# Designing a minibinder for a bacterial N-acetyltransferase

The target is a bacterial N-acetyltransferase: MKIFETQRLILRELKIEDISSLFQILNDKDTMSYYPSTYDISGVTKWIEKNMNSYRENGFGLWAVLLKKNNQFIGQCGISLQNINGKIVPEIGYHINKNFWNNGYATESAKACLEFGFKNLRLDEIFIHTYIKNIASQRIAEKIGMTKLYEYEKLLIAHNVKWNHVVYSKKC

The starting binder is: MFDFKEDFEYYKKGNLDDDYLFYLILKKMLKFRKKPEDFSNEEIKEILNEFDEEFLKIVGFEKLKNIALDYLKMKYELRKKRK

The two are predicted to dock like this:
Amino acid sequence: MKIFETQRLILRELKIEDISSLFQILNDKDTMSYYPSTYDISGVTKWIEKNMNSYRENGFGLWAVLLKKNNQFIGQCGISLQNINGKIVPEIGYHINKNFWNNGYATESAKACLEFGFKNLRLDEIFIHTYIKNIASQRIAEKIGMTKLYEYEKLLIAHNVKWNHVVYSKKC
Amino acid sequence: MFDFKEDFEYYKKGNLDDDYLFYLILKKMLKFRKKPEDFSNEEIKEILNEFDEEFLKIVGFEKLKNIALDYLKMKYELRKKRK
């Protein structure tokens, strides 16, 4: 189901047919270099299924990002509920296929998701938190108008490791 | 059909982020059809009992409980906004 468009992009719900395209992104070590691991096919499948449930339960999730000009799948972007420093909050997340980096697509999609979250979902505050070494993600948060709030040491539970994260937000 | 044990064992391999863990917990909590404030400690223990003891030591029972209840609280708040 199509959710909205931007100048160059279409955002629609993820579907099972997206597994192969999303796998190319989430299994890529360069794309996932600031994450503790990559996803295999089973993990991507579970990711899509979790988001399909989120659309029904919450009215949002991470959406497929397509180019308008040719309907090419280039990544995902959307809103999810995240544990940030002990509090469950709505967060913008995104992953863009590395062949499409440096075109402003992550910023364009993230900004549109922020606006959708305020206007259509009536959210009061929306966050981004990311590993402190992920400078590109911090730059995107700044470009879409977020303010840096603080840093904290986050336990990555499955890996039992602690990484320092920086937190950004914008209020409606 | 949701199989918590199979999905939890897969999550422990580290190929999914931690919000998948909380998604699994939330699915169990929703079966109780209760508001977050109405859960007893015994009900929370029943939900979390399917985690192995070593895993609970890493996170801490009280921390996991509070995060899970906060997830359910946020879900109820989102429903109000959609009406």

All structures and changes in binding described here are computed predictions, not laboratory measurements.

## Design 1

The starting binder, our first reference, takes four mutations: Y to F at position 20, Y to S at 23, Y to K at 71 and L to F at 78. On the target, Y20 touches K46 and K50; Y23 touches K50 and N53; Y71 touches L81 and I88; and L78 touches N58, F60 and L81. Does this design weaken or strengthen the predicted association?

Result: It weakens it, so the mutations are dropped. F20 loses the target's K50, S23 only grazes it, K71 loses L81, and F78 trades N58 for L123. Thinner packing may be responsible, but no single mutation can be blamed.

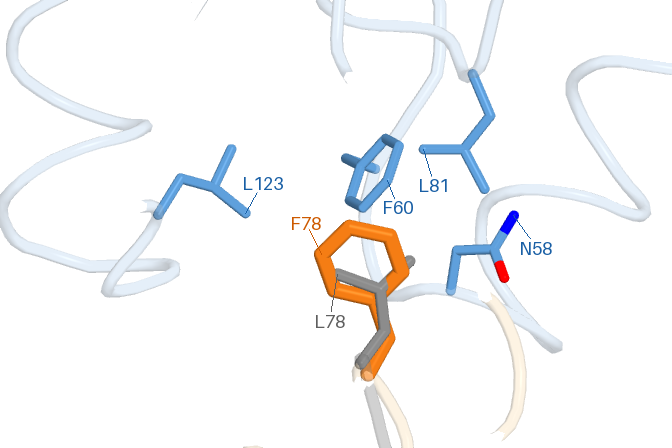
L to F at position 78 beside target N58, F60, L81 and L123, with the old side chain gray, the new one orange and target residues blue. Only one of the repeated predictions is pictured each time, with dashes for its possible hydrogen bonds; only those that persist from model to model count as bonds in the text.

## Design 2

Binder F22 rests against the target's I157. Does F to W at position 22 raise predicted binding?

Result: It doesn't; binding is flat, and a tie leaves the reference unchanged. W22 keeps I157 and also reaches the target's N83, so either ring seems to cover the isoleucine adequately.

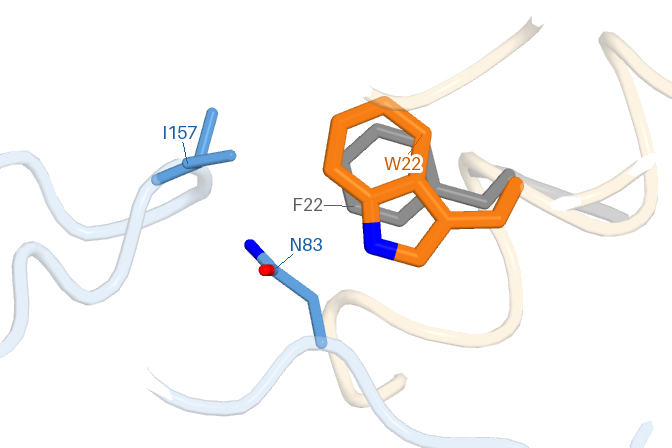
F to W at position 22, with target N83 and I157.

## Design 3

In a binder loop, D17 forms a salt bridge with the target's K50. With D to N at position 17, is this predicted to be a better binder than the reference?

Result: No, they're on par. N17 gives up the bridge and only brushes the target's Y39 and W47. Binder D19 also pairs with K50, which may make this charge dispensable.

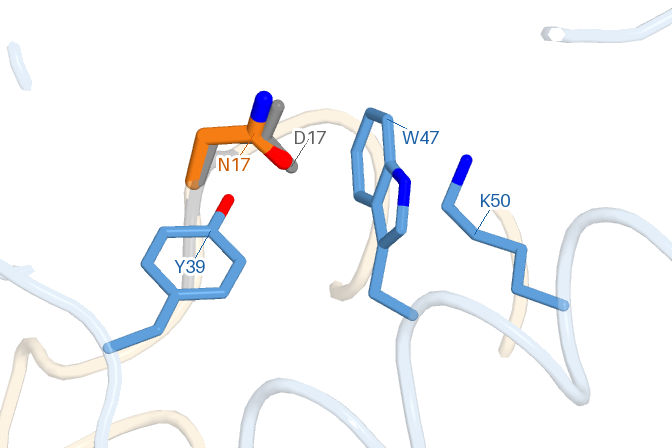
D to N at position 17, with target Y39, W47 and K50.

## Design 4

Consider Y to E at position 10, L to W at 16, M to F at 74 and R to K at 79. Binder Y10 hydrogen-bonds to the target's D40 and G43 backbone while lying along S42, G43 and K46. L16 touches target Y39, G43 and K46, M74 touches L81 and I88, and R79 pairs with E57. What happens to the modelled strength of the complex?

Result: It falls sharply. E10 makes just a hydrogen bond to target S42, and K79 has no stable partner. W16 keeps its neighbours and bonds to the G43 backbone, while F74 trades I88 for P90. Losing the tyrosine ring and the salt bridge plausibly hurts, though neither loss is tested alone.

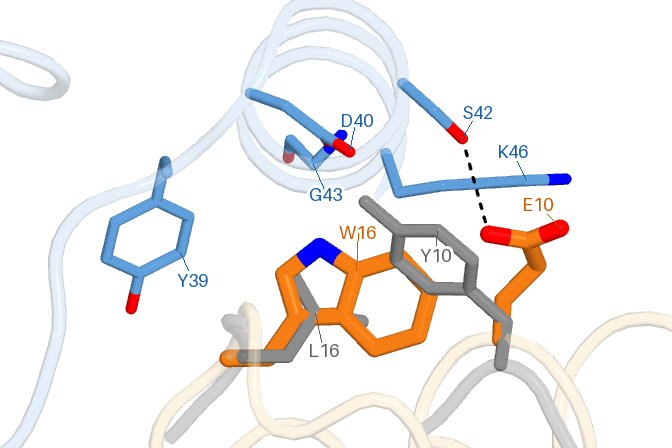
L to W at position 16 and Y to E at position 10, with target Y39, D40, S42, G43 and K46.

## Design 5

Next come N to D at position 15, L to Q at 16, Y to F at 20 and R to K at 82. Binder N15 hydrogen-bonds to target D40, L16 touches Y39, G43 and K46, and Y20 touches K46 and K50. Binder R82 bonds to the target's E57 backbone and leans on N58. Is the predicted association weaker or stronger?

Result: Weaker. F20 keeps both lysines, but D15, Q16 and K82 only skim the target. Making the loop more polar and shortening the arginine's reach could each contribute.

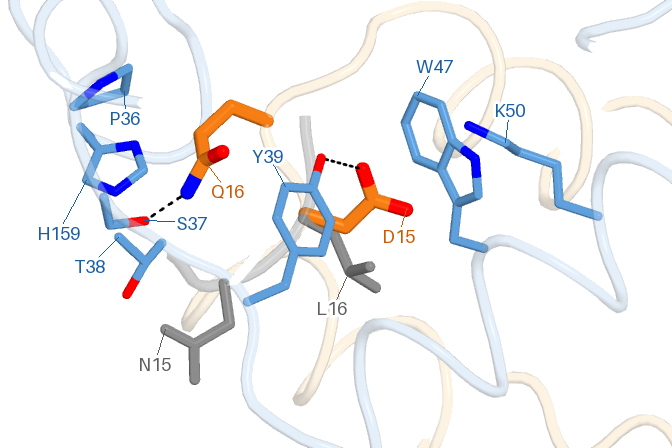
L to Q at position 16 and N to D at position 15, with target residues including Y39 and H159.

## Design 6

Binder L78 sits against the target's N58, F60 and L81. Does L to Y at position 78 raise computed binding?

Result: It doesn't; it lowers it. Y78 gains the target's P90 and L123 but leaves N58. Binder M74 also loses target L81, and binder R82 loses its bond to the E57 backbone. The larger ring probably disturbs the fit of its own helix.

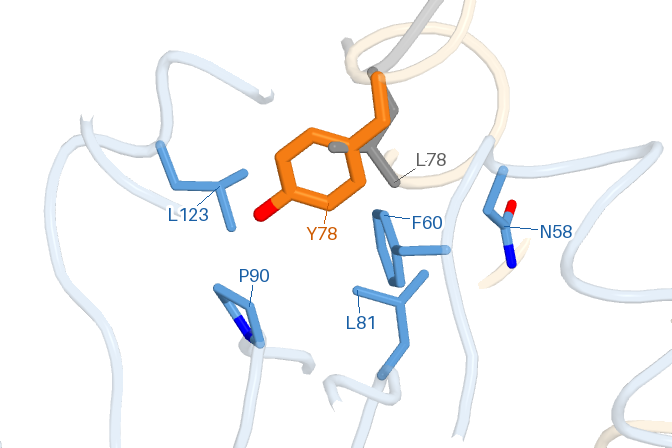
L to Y at position 78, with target N58, F60, L81, P90 and L123.

## Design 7

On the same binder helix, Y71 lies against the target's L81 and I88. Is the version with Y to R at position 71 expected to bind better than the reference?

Result: Yes, and it becomes the new reference. R71 keeps both contacts, presumably through the hydrocarbon part of its side chain, and binder R82 gains a hydrogen bond to the target's R56 backbone. The helix may settle more favorably, but the contacts at 71 do not themselves explain the gain.

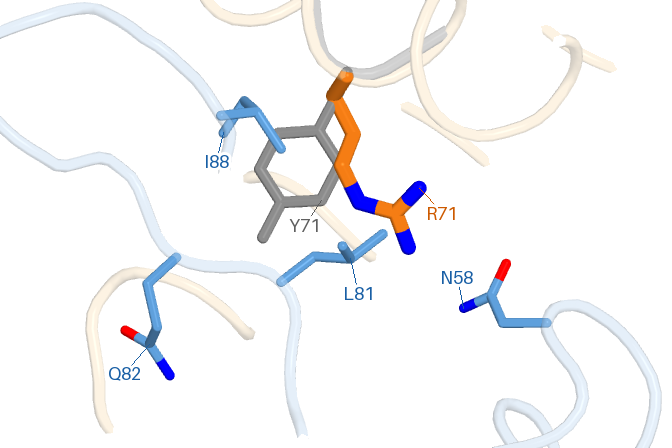
Y to R at position 71, with target N58, L81, Q82 and I88.

## Design 8

Binder L26 makes no lasting contact with the target. What does L to Y at position 26 do to the predicted strength of the complex?

Result: Nothing notable, so the reference stands. Y26 touches and hydrogen-bonds to the target's E57, and binder F22 picks up target N83. The new bond may do little more than replace bonds to water.

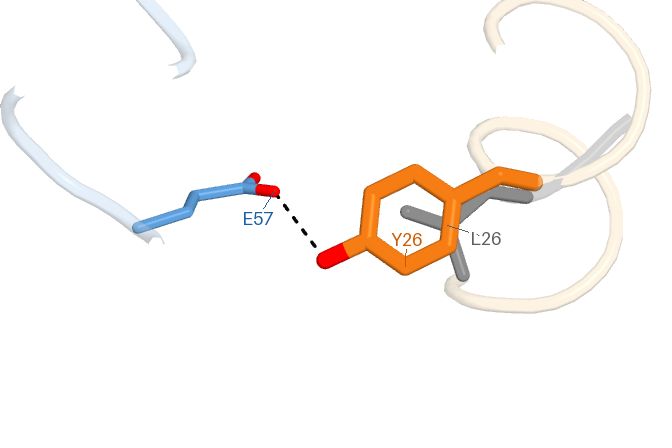
L to Y at position 26, with target E57.

## Design 9

Take F to I at position 22, I to K at 67, D to G at 70 and R to S at 71. Binder F22 touches target I157, I67 touches N83, G86 and I88, and R71 touches L81 and I88. Binder D70 pairs with target K87 and holds I88 through packing and a backbone hydrogen bond. Does the modelled association weaken or strengthen?

Result: It weakens greatly. I22 leaves the target, K67 retains only N83, and G70 and S71 scarcely reach I88. A likely cause is the collective loss of grip around I88, and glycine may also destabilize the helix.

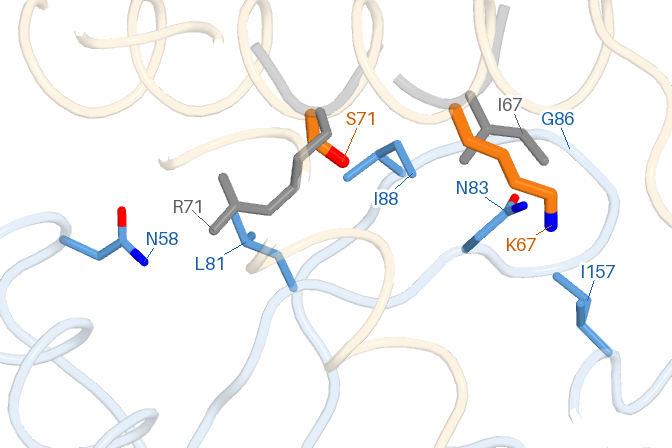
I to K at position 67 and R to S at position 71, with target residues including L81, N83, G86 and I88.

## Design 10

Binder K81 forms a salt bridge with the target's D124 and a hydrogen bond to its R122 backbone. Does K to R at position 81 raise predicted binding?

Result: It doesn't; binding is level, and K81 stays. Arginine makes the same interactions, suggesting that either positive side chain serves.

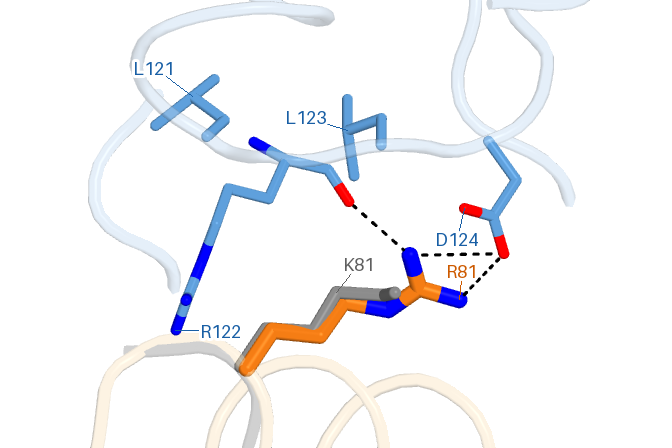
K to R at position 81, with target L121, R122, L123 and D124.

## Design 11

Binder Y11 touches the target's A158 and hydrogen-bonds to its backbone. Does Y to F at position 11 give a better predicted binder than the reference?

Result: No, the two are comparable. F11 loses the hydrogen bond but touches both I157 and A158 on the target. The hydroxyl appears dispensable while the ring remains.

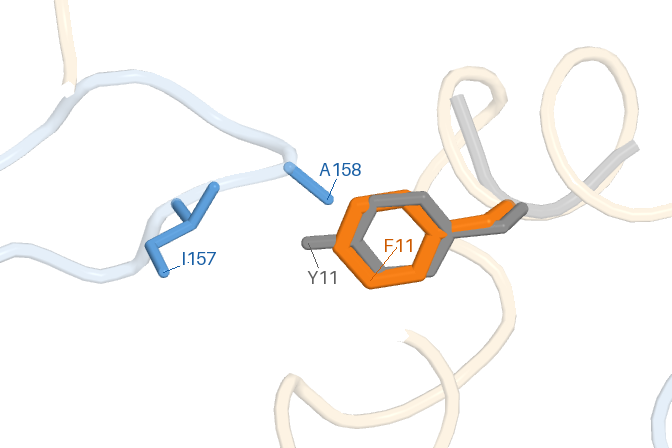
Y to F at position 11, with target I157 and A158.

## Design 12

This design combines L to Y at position 26, L to K at 30, F to L at 51 and K to H at 75. Of the old binder residues, only K75 steadily engages the target, through a salt bridge with E57. What do these mutations do to the computed strength of the complex?

Result: They strengthen it, and all four join R71 in the reference. Target E57 now has a hydrogen bond from Y26, a salt bridge from K30, and packing and a backbone hydrogen bond from H75. L51 stays off the interface. Surrounding E57 probably helps, but Y26 alone is neutral in design 8, and the other mutations are not separated.

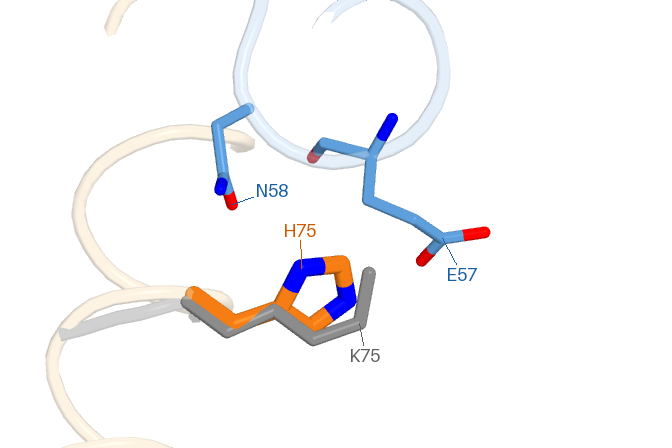
K to H at position 75, with target E57 and N58.

## Design 13

Binder D18 touches the target's I157 and hydrogen-bonds to the backbone of I157 and A158. Does D to E at position 18 weaken or strengthen the predicted association?

Result: It does neither. The longer E18 still touches I157 but bonds to target N83 instead, while binder D17 gains target W47. The gains and losses seem to cancel, and D18 stays.

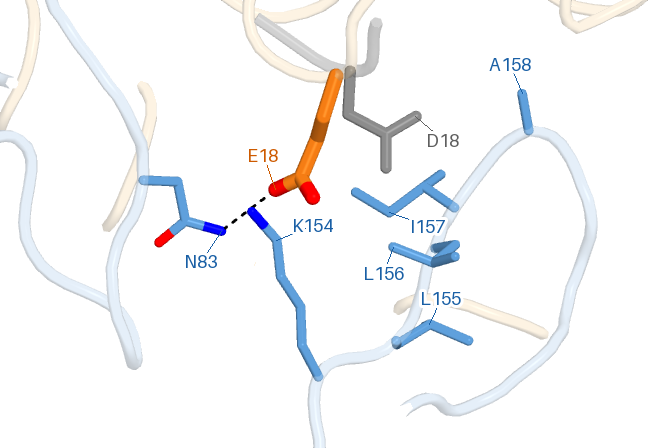
D to E at position 18, with target residues including N83, I157 and A158.

## Design 14

Binder N15 hydrogen-bonds to the target's D40. Does N to H at position 15 raise modelled binding?

Result: It doesn't; binding is about the same. H15 rests on D40 and bonds to the target's T38 backbone, apparently exchanging one polar contact for another of similar worth.

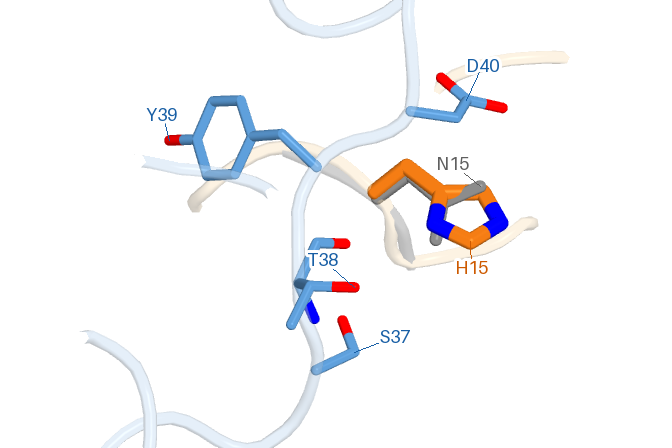
N to H at position 15, with target S37, T38, Y39 and D40.

## Design 15

Binder L16 nestles against the target's Y39, G43 and K46. With L to I at position 16, is the design predicted to outdo the reference?

Result: No, they're on par. I16 keeps Y39 and K46 and trades G43 for the target's W47. Some neighbouring contacts shift, but a hydrophobic side chain of the same size seems sufficient.

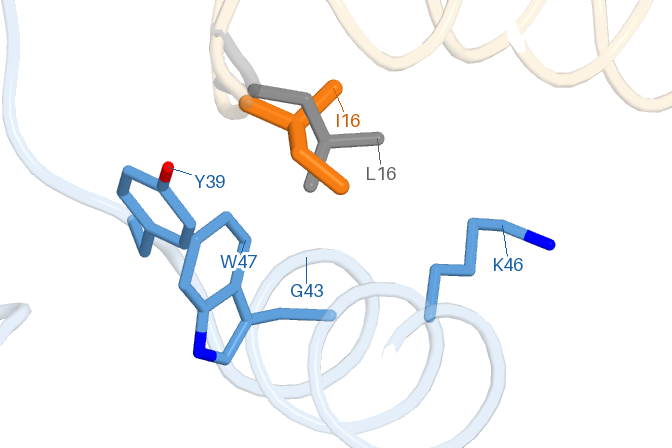
L to I at position 16, with target Y39, G43, K46 and W47.

## Design 16

Now try Y to F at position 10, I to K at 47, I to K at 58 and H to I at 75. Binder Y10 lies along target S42, G43 and K46, bonding to D40 and the G43 backbone. Binder I47 has no regular target partner, I58 touches target L155 and N160, and H75 holds E57. What becomes of the predicted strength of the complex?

Result: It drops. F10 keeps its packing without the hydrogen bonds, and I75 leaves E57 for target L81. K58 exchanges its packing for a bond to the target's I157 backbone, while K47 stays out of contact. The lost bonds at 10 and 75 are plausible causes, though neither is isolated.

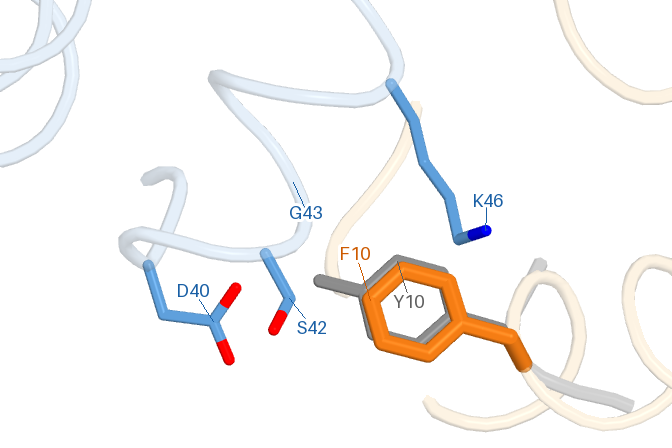
Y to F at position 10, with target D40, S42, G43 and K46.

## Design 17

Here the mutations are Y to G at position 20, I to V at 67, R to F at 71 and L to F at 78. On the target, Y20 touches K46 and K50; I67 touches N83, G86 and I88; R71 touches L81 and I88; and L78 touches N58 and F60. Is the association expected to weaken or strengthen?

Result: It weakens greatly. V67 and F71 keep their partners and F78 adds target L81 and L123, but G20 hardly reaches K50. The preceding binder loop also loses contacts with target D40, G43 and H159. Glycine may loosen that region, and designs 6 and 7 suggest that rings at 78 and 71 could add to the cost.

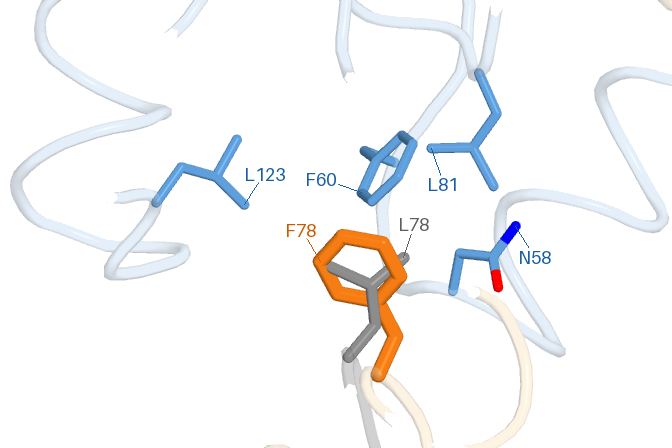
L to F at position 78, with target N58, F60, L81 and L123.

## The best design

Design 12 is the best overall and is predicted to bind far better than the start, with a confidently modelled interface. It carries L to Y at position 26, L to K at 30, F to L at 51, Y to R at 71 and K to H at 75.

Its sequence is: MFDFKEDFEYYKKGNLDDDYLFYLIYKKMKKFRKKPEDFSNEEIKEILNELDEEFLKIVGFEKLKNIALDRLKMHYELRKKRK

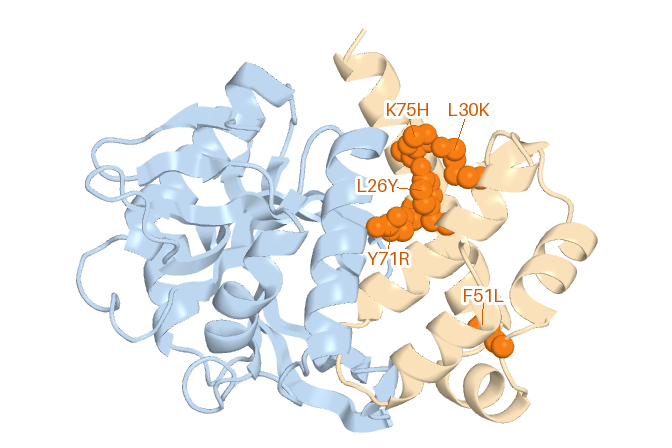
The final complex, with the target pale blue, the binder pale orange and side chains that differ from the start as orange spheres.

## What does this target want from a binder?

The predictions favor a binder helix that covers the target's L81 and I88 with I67, D70, R71 and M74. Arginine at 71 is the only single mutation that improves predicted binding. Further along, leucine at 78 suits target N58 and F60, and either lysine or arginine at 81 pairs with D124. Around target E57, the favored arrangement is a polar group of binder Y26, K30 and H75, supported only as a set that includes L51.

Elsewhere, the favored designs keep tyrosine at 10 for target D40, leucine or isoleucine at 16 for Y39, tyrosines at 20 and 23 along K50, and an aromatic ring at 22 on I157. Binder positions 11, 15, 17 and 18 tolerate modest single changes without predicted gain.

The predictions argue against an aromatic ring at 78, even though it reaches more of the target. Less directly, because the evidence comes from combined mutations, they disfavor glycine or serine in place of helical contact residues, a polar side chain at 16, and replacing the tyrosine at 10.